User: An arginine projects from the helix of my target, an inhibitor of trypsin and Hageman factor-like protein, near an exposed strand. What suits a minibinder at this site?

Target: MADFCPPGKNRWPELVGIEARIAEKIIQKENPNVDIVQIFLFGSKSGITMEFCCSRVRLLVNINGVIVGIPSIG

Starting binder: LRRRRIVLNLDPESPNLKEFQSEVEAAARKMPGVTIERRPTALIMLAVGKSRAEVKRLQVALHRLIIRTLKKYGLSFEVMTLKMLN

In silico complex, binder last:
Amino acid sequence: MADFCPPGKNRWPELVGIEARIAEKIIQKENPNVDIVQIFLFGSKSGITMEFCCSRVRLLVNINGVIVGIPSIG
Amino acid sequence: LRRRRIVLNLDPESPNLKEFQSEVEAAARKMPGVTIERRPTALIMLAVGKSRAEVKRLQVALHRLIIRTLKKYGLSFEVMTLKMLN
């Protein structure tokens, strides 16, 4: 966890099983510092980059757009 | 003005990639406040509006257009990046 990030909610375990479109709204409402949401399809060829971003949440989704991993700042 | 950028990255091996991109482009051209730029395996979309609510409405409409058109062509995305610009 990056200690230099602004204070605020940084994990959303309760959003596993929620549709990504709905989760984006909740995340941005609960932490207004989040201005980047990346949605990755589980099993795609795309790799997660190694840099850390305090204003980004990555969402891992299944083919139905449902979140399958805990969303977190990074 | 408020802006959101959507970058849709697509599997370069998709057999209907050009057709998918053309259909999304044509539909997006009908949406006031939306611009779209094609890249070889990506679409870059910008939604512009006077308020957060207006830009969010455009973003939701673009998201639905993208998902509907992906299903039509039997495609999936690799990454969709949503950025609030101001």
């Amino acid at each position: 966890m990056a200690d230099f990030c602004p204070p605020g909610k940084n994990r959303w375990p309760e959003l596993v099983g929620i549709e990504a479109r709905i989760a984006e709204k909740i995340i941005q409402k609960e932490n207004p510092n989040v201005d980047i949401v990346q949605i990755f399809l589980f099993g795609s060829k795309s790799g997660i980059t190694m840099e850390f971003c305090c204003s980004r949440v990555r969402l891992l989704v299944n083919i139905n757009g449902v979140i399958v991993g805990i969303p977190s700042i990074g | 003005l408020r802006r959101r950028r959507i970058v849709l990255n697509l599997d370069p091996e998709s057999p209907n990639l050009k057709e998918f991109q053309s259909e999304v482009e044509a539909a997006a051209r009908k949406m006031p406040g939306v611009t779209i730029e094609r890249r070889p395996t990506a679409l870059i979309m910008l939604a512009v509006g006077k308020s957060r609510a207006e830009v969010k409405r455009l973003q939701v409409a673009l998201h639905r257009l993208i998902i509907r058109t992906l299903k039509k062509y039997g495609l999936s995305f690799e990454v969709m990046t949503l950025k609030m610009l101001n």

Expert: The binder's fourth strand pairs with the target's backbone from Asp35 to Leu41, while its second helix faces that arginine, Arg21, and target Glu24. All structures and binding outcomes here are computed, not measured. Each design is compared with the reference, the best one so far.

User: Rate Lys56Asn with Met84Trp. In the binder's second helix, Lys56 salt-bridges target Glu24; in its fourth strand, Met84 pairs with target Asp35.

Expert: Beneficial, the prediction says, and this becomes the reference. Trp84 keeps the pairing and adds a hydrogen bond to target Gln28, while Asn56 has no lasting contact. The tryptophan may explain the gain, but neither substitution is tested alone.

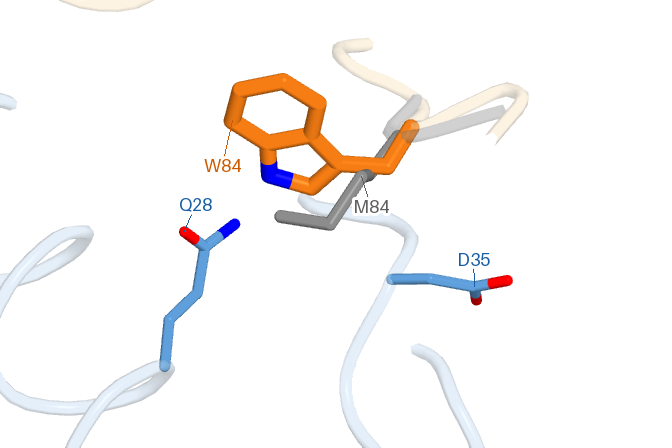
Met84Trp, with the old side chain gray, the new one orange, and target Gln28 and Asp35 blue. Dashes in these pictures mark polar contacts in a single prediction; the description keeps to bonds found in a majority of the models.

User: Does His63Gln tend to improve or spoil binding? This helix histidine has no steady partner in the reference.

Expert: It is predicted to improve it, and is carried forward. Gln63 rests against target Arg21, perhaps fitting more easily than a rigid ring.

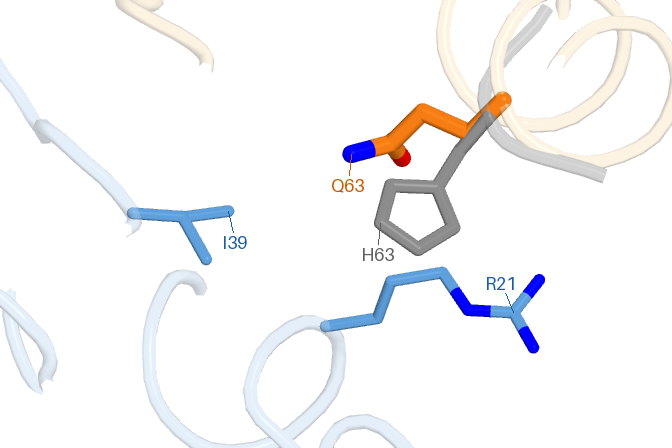
His63Gln beside target Arg21 and Ile39.

User: What would you expect from Glu78Ser with Thr81Asn, both in the fourth strand? Glu78 pairs with target Leu41 and grips the Ser44–Ser46 loop; Thr81 hydrogen-bonds to target Gln38.

Expert: I expect much weaker binding. No reliable bound arrangement emerges, so contacts cannot tell us which substitution is responsible.

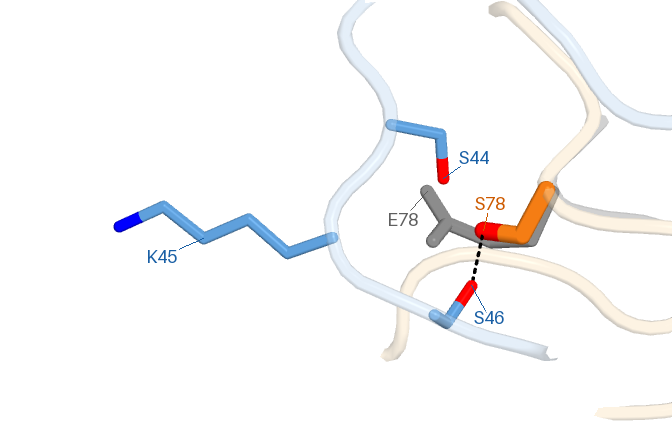
Glu78Ser beside target Ser44, Lys45 and Ser46.

User: What are Arg2Lys and Glu78Tyr likely to do? Arg2, in the first strand, makes no regular target contact; Glu78 holds that loop.

Expert: Diminish binding, as modelled. Lys2 stays unengaged, Tyr78 only grazes the target, and binder Asp11 loses its salt bridge to target Lys45. A bulky ring probably cannot reproduce the carboxylate's hydrogen bonds.

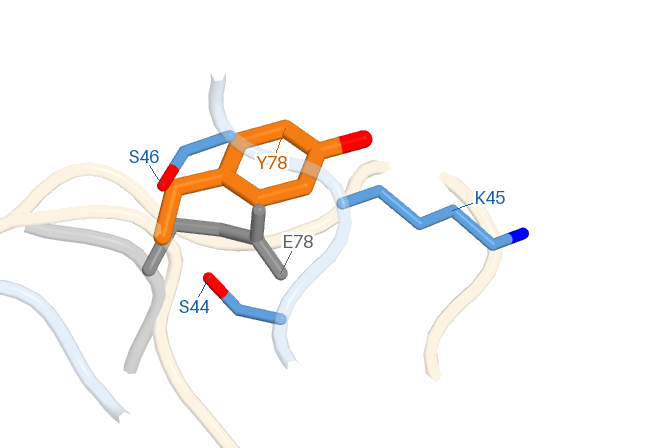
Glu78Tyr at the target's Ser44–Ser46 loop.

User: Good or bad for binding: Phe77Leu? This fourth-strand ring lies against target Ile39 and Leu41.

Expert: Bad, by prediction. Leu77 merely brushes them, suggesting it is too small to cover this hydrophobic patch.

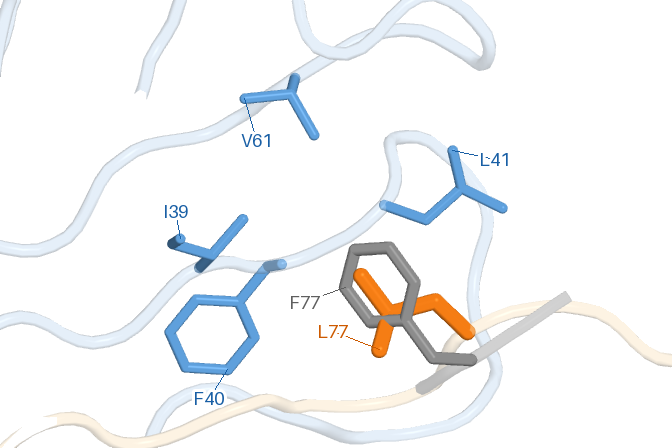
Phe77Leu with target Ile39, Phe40, Leu41 and Val61.

User: Imagine the reference with Arg52Asn and Thr81Asn. Arg52, in the second helix, skims target Gln28, and Thr81 bonds to target Gln38. How would affinity compare?

Expert: Far lower predicted affinity, with no dependable placement. Thr81Asn now features in two large setbacks, possibly because asparagine suits strands less than threonine does, but it is never isolated.

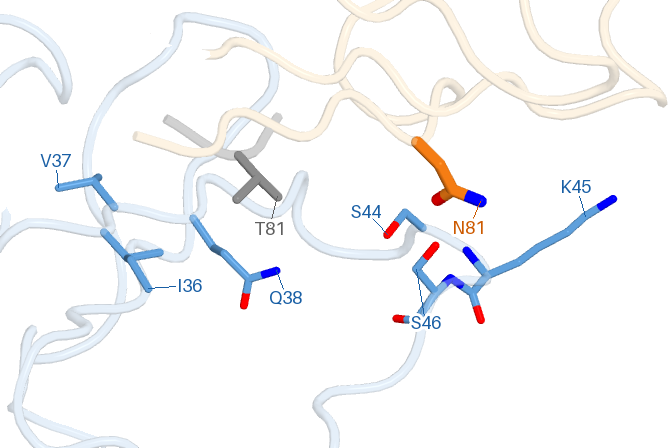
Thr81Asn, laid onto the earlier design's pose, near target Ile36, Val37 and Gln38.

User: Rate Glu78Asn alone, replacing the acid that holds the target's loop.

Expert: Harmful, according to the model. Asn78 keeps the backbone bond to target Leu41 but releases the loop, which suggests the side chain matters beyond strand pairing.

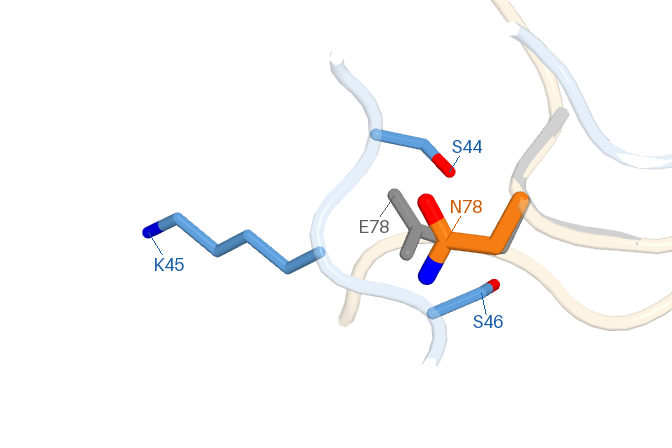
Glu78Asn near target Ser44, Lys45 and Ser46.

User: Do Arg4His and Arg52Thr improve or spoil binding? First-strand Arg4 salt-bridges target Glu24; Arg52 just reaches target Gln28.

Expert: They are predicted to spoil it badly, leaving no trustworthy complex. A shorter, mostly neutral histidine could forfeit the salt bridge, though either substitution may contribute.

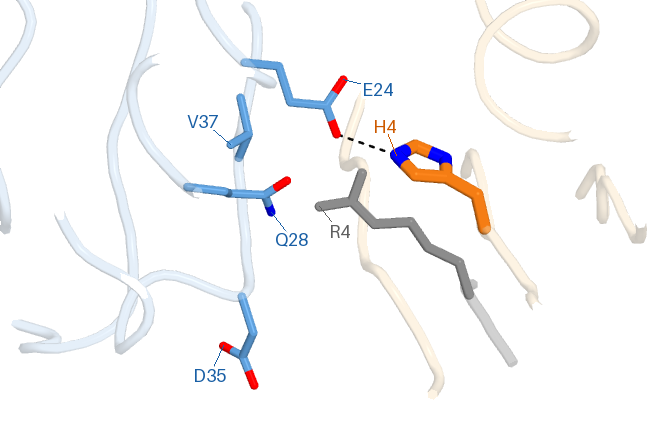
Arg4His with target Glu24, Gln28, Asp35 and Val37.

User: What would you expect from Glu78Ile with Trp84Thr? The old residues hold the target's loop and its Gln28 and Asp35, respectively.

Expert: Weaker binding is expected. Ile78 touches target Ser46 without hydrogen bonding, and Thr84 keeps Asp35 but loses Gln28. Binder Arg4 and Asp11 lose their salt bridges while Lys83 regains one, so the cost may be spread out.

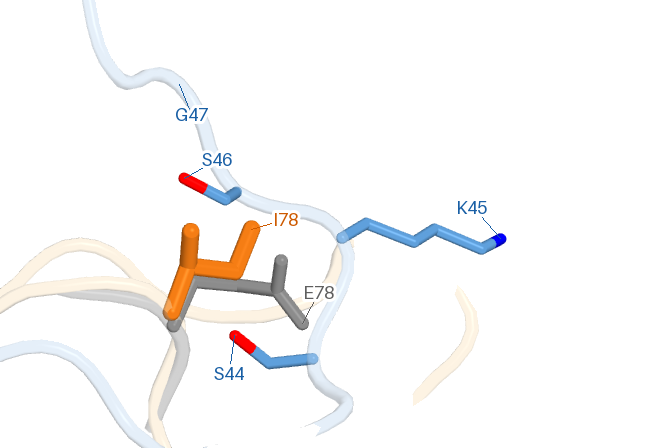
Glu78Ile beside target Ser44 through Gly47.

User: What's Glu78Asp likely to do at that same loop contact?

Expert: Likely nothing, as computed, so the reference keeps Glu78. Asp78 pairs with target Leu41 and hydrogen-bonds to Ser44, Ser46 and the Lys45 backbone. Since similarly sized asparagine fares worse, charge seems more important than length.

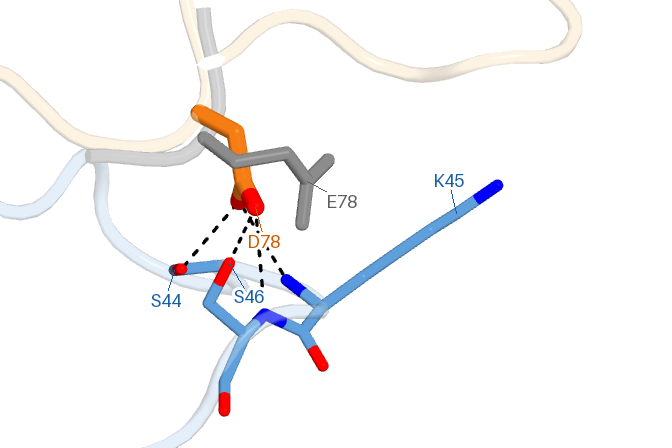
Glu78Asp with target Ser44, Lys45 and Ser46.

User: Good or bad: Glu78Asn with Thr81Tyr, changing the partners of the target's loop and Gln38?

Expert: Very bad in the prediction, with no convincing bound structure. Glu78Asn alone costs less, so Tyr81 apparently adds harm, perhaps through its bulk.

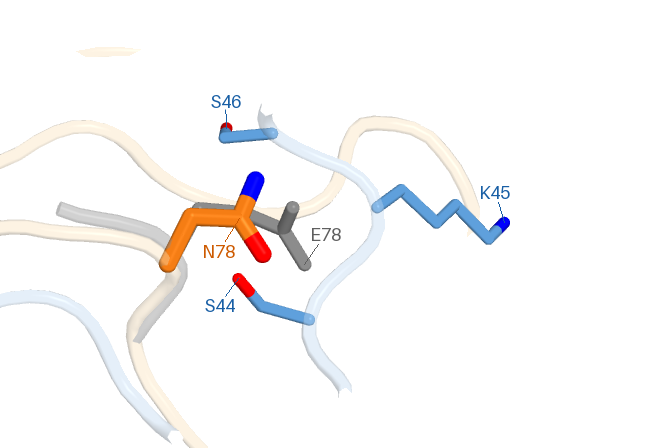
Glu78Asn, overlaid on the earlier design's pose, by target Ser44, Lys45 and Ser46.

User: Imagine Asp11Gln with Phe77Leu. Asp11, in a binder loop, salt-bridges target Lys45, and Phe77 covers target Ile39 and Leu41. How would affinity compare?

Expert: Modelled affinity falls far below the reference. Gln11 disengages, Leu77 retains only Ile39, and binder Glu78 loses its loop hydrogen bonds. The drop exceeds that of Phe77Leu alone, suggesting Asp11's charge helps.

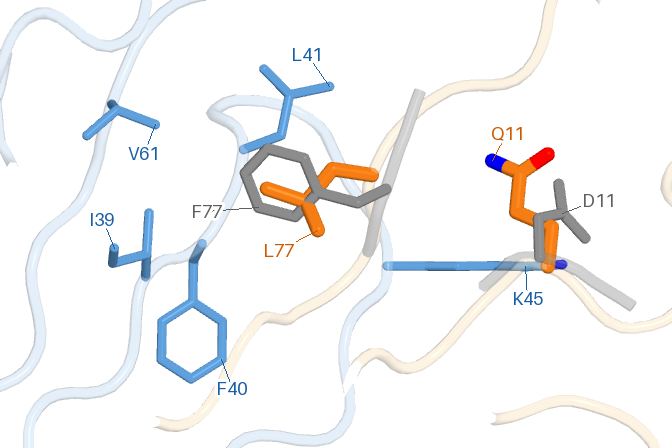
Phe77Leu and Asp11Gln with target Ile39, Leu41 and Lys45.

User: Rate Val60Asp. This second-helix valine has only a glancing contact with target Arg21.

Expert: Beneficial, by prediction, and it joins the reference. Asp60 lies against Arg21 and salt-bridges target Lys25, so an acid appears to complement this positive face.

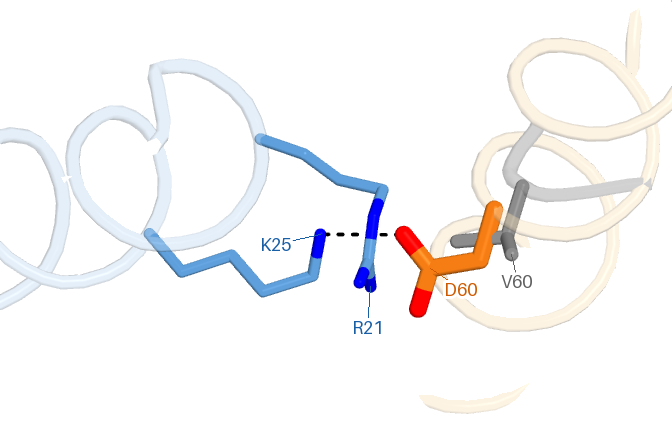
Val60Asp facing target Arg21 and Lys25.

User: Do Asp11Thr and Leu82Val improve or spoil binding? Asp11 pairs with target Lys45; fourth-strand Leu82 nestles against target Glu24 and Val37.

Expert: They are expected to spoil it severely. Thr11 loses Lys45, Val82 keeps only its backbone bond to Val37, and binder Glu78 lets go too. Lost charge and shorter reach could both matter.

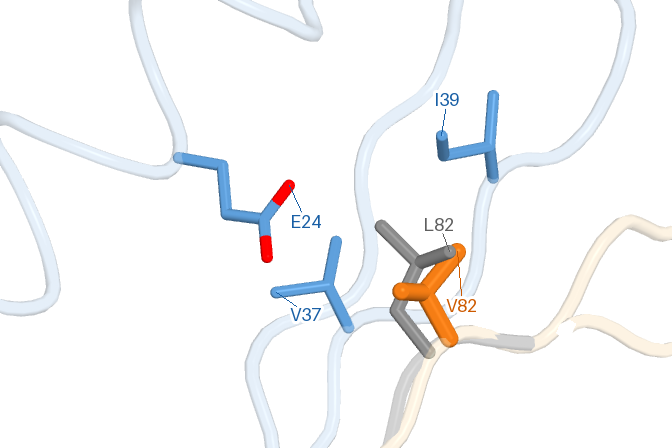
Leu82Val with target Glu24, Val37 and Ile39.

User: What would you expect from Gln63Ile with Leu75Val? Gln63 leans on target Arg21; Leu75, in a loop, has no persistent target contact.

Expert: Stronger predicted binding, and both are kept. Ile63 stays on Arg21 and Val75 remains unengaged. Binder Arg64 now meets Arg21, and binder Ile67 and Lys71 reach target Asn64, although Glu78 loses its contacts. The helix may settle closer, but the credit cannot be divided.

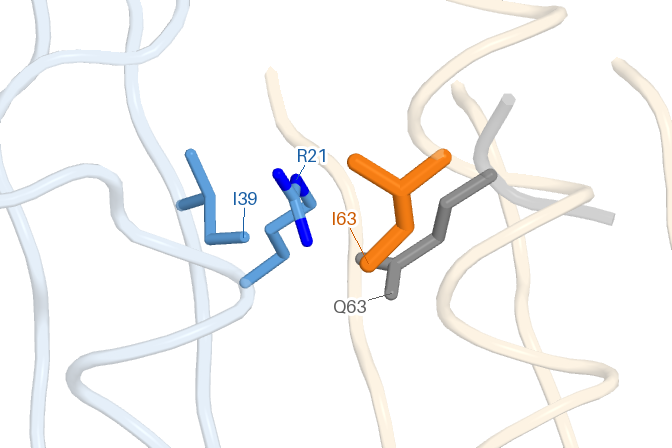
Gln63Ile beside target Arg21 and Ile39.

User: What are Gln59Thr and Ile67Phe likely to do? In the second helix, Gln59 hydrogen-bonds to target Glu24 and Ile67 touches target Asn64.

Expert: Enhance binding, as modelled, making this the reference. Thr59 hardly reaches Glu24, while Phe67 lies on target Val61 and Gly65. Binder Asn56 gains a hydrogen bond to target Gln28, and binder Met80 meets target Ile39. Added packing plausibly outweighs the lost bond, though the substitutions are not separated.

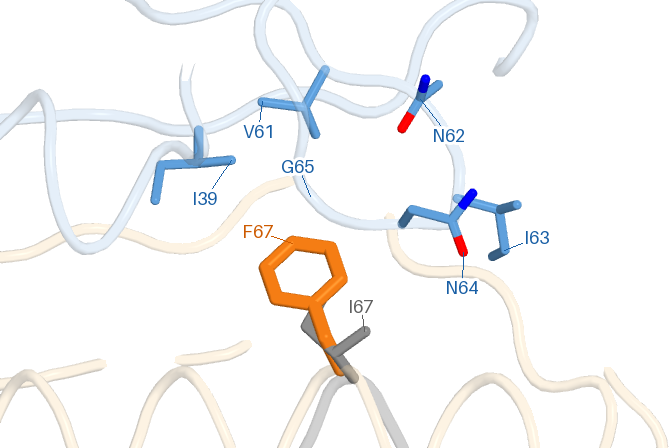
Ile67Phe with target Ile39 and Val61 through Gly65.

User: Which design is best overall?

Expert: That one, predicted to bind far better than the start. It carries Lys56Asn, Gln59Thr, Val60Asp, His63Ile, Ile67Phe, Leu75Val and Met84Trp.

Its sequence: LRRRRIVLNLDPESPNLKEFQSEVEAAARKMPGVTIERRPTALIMLAVGKSRAEVNRLTDALIRLIFRTLKKYGVSFEVMTLKWLN

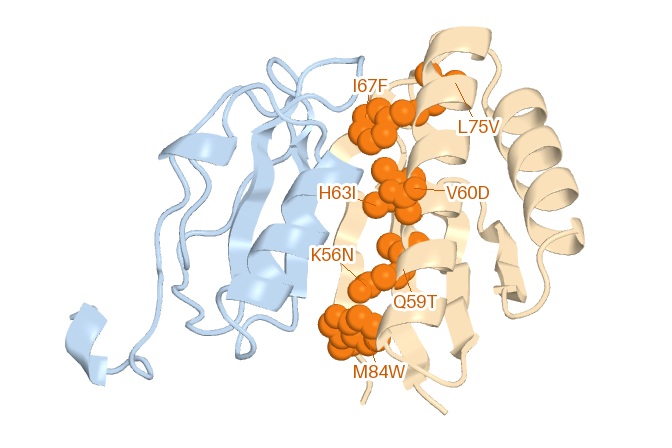
The final complex, with the target pale blue, the binder pale orange, and side chains that differ from the start as orange spheres.

User: What does this target want from a binder?

Expert: The predictions favor a strand that pairs with target Asp35, Val37 and Ile39 and offers an aromatic ring at binder position 77. Thr81 against target Gln38, Leu82 against Val37, Trp84 against Gln28 and Arg4 opposite Glu24 also look useful, though their evidence comes from combined substitutions.

On the binder's helix, they favor an acid at 60 for target Arg21 and Lys25, glutamine or isoleucine at 63 against Arg21, and possibly phenylalanine at 67 over target Val61.

Where the binder engages the target's Ser44–Ser46 loop, they favor acids at 78 and probably 11, although the best design holds neither contact steadily. They argue against neutralizing those acids while the loop is engaged, shrinking Phe77 and, more tentatively, shortening Leu82 or replacing Thr81, Arg4 or Arg52.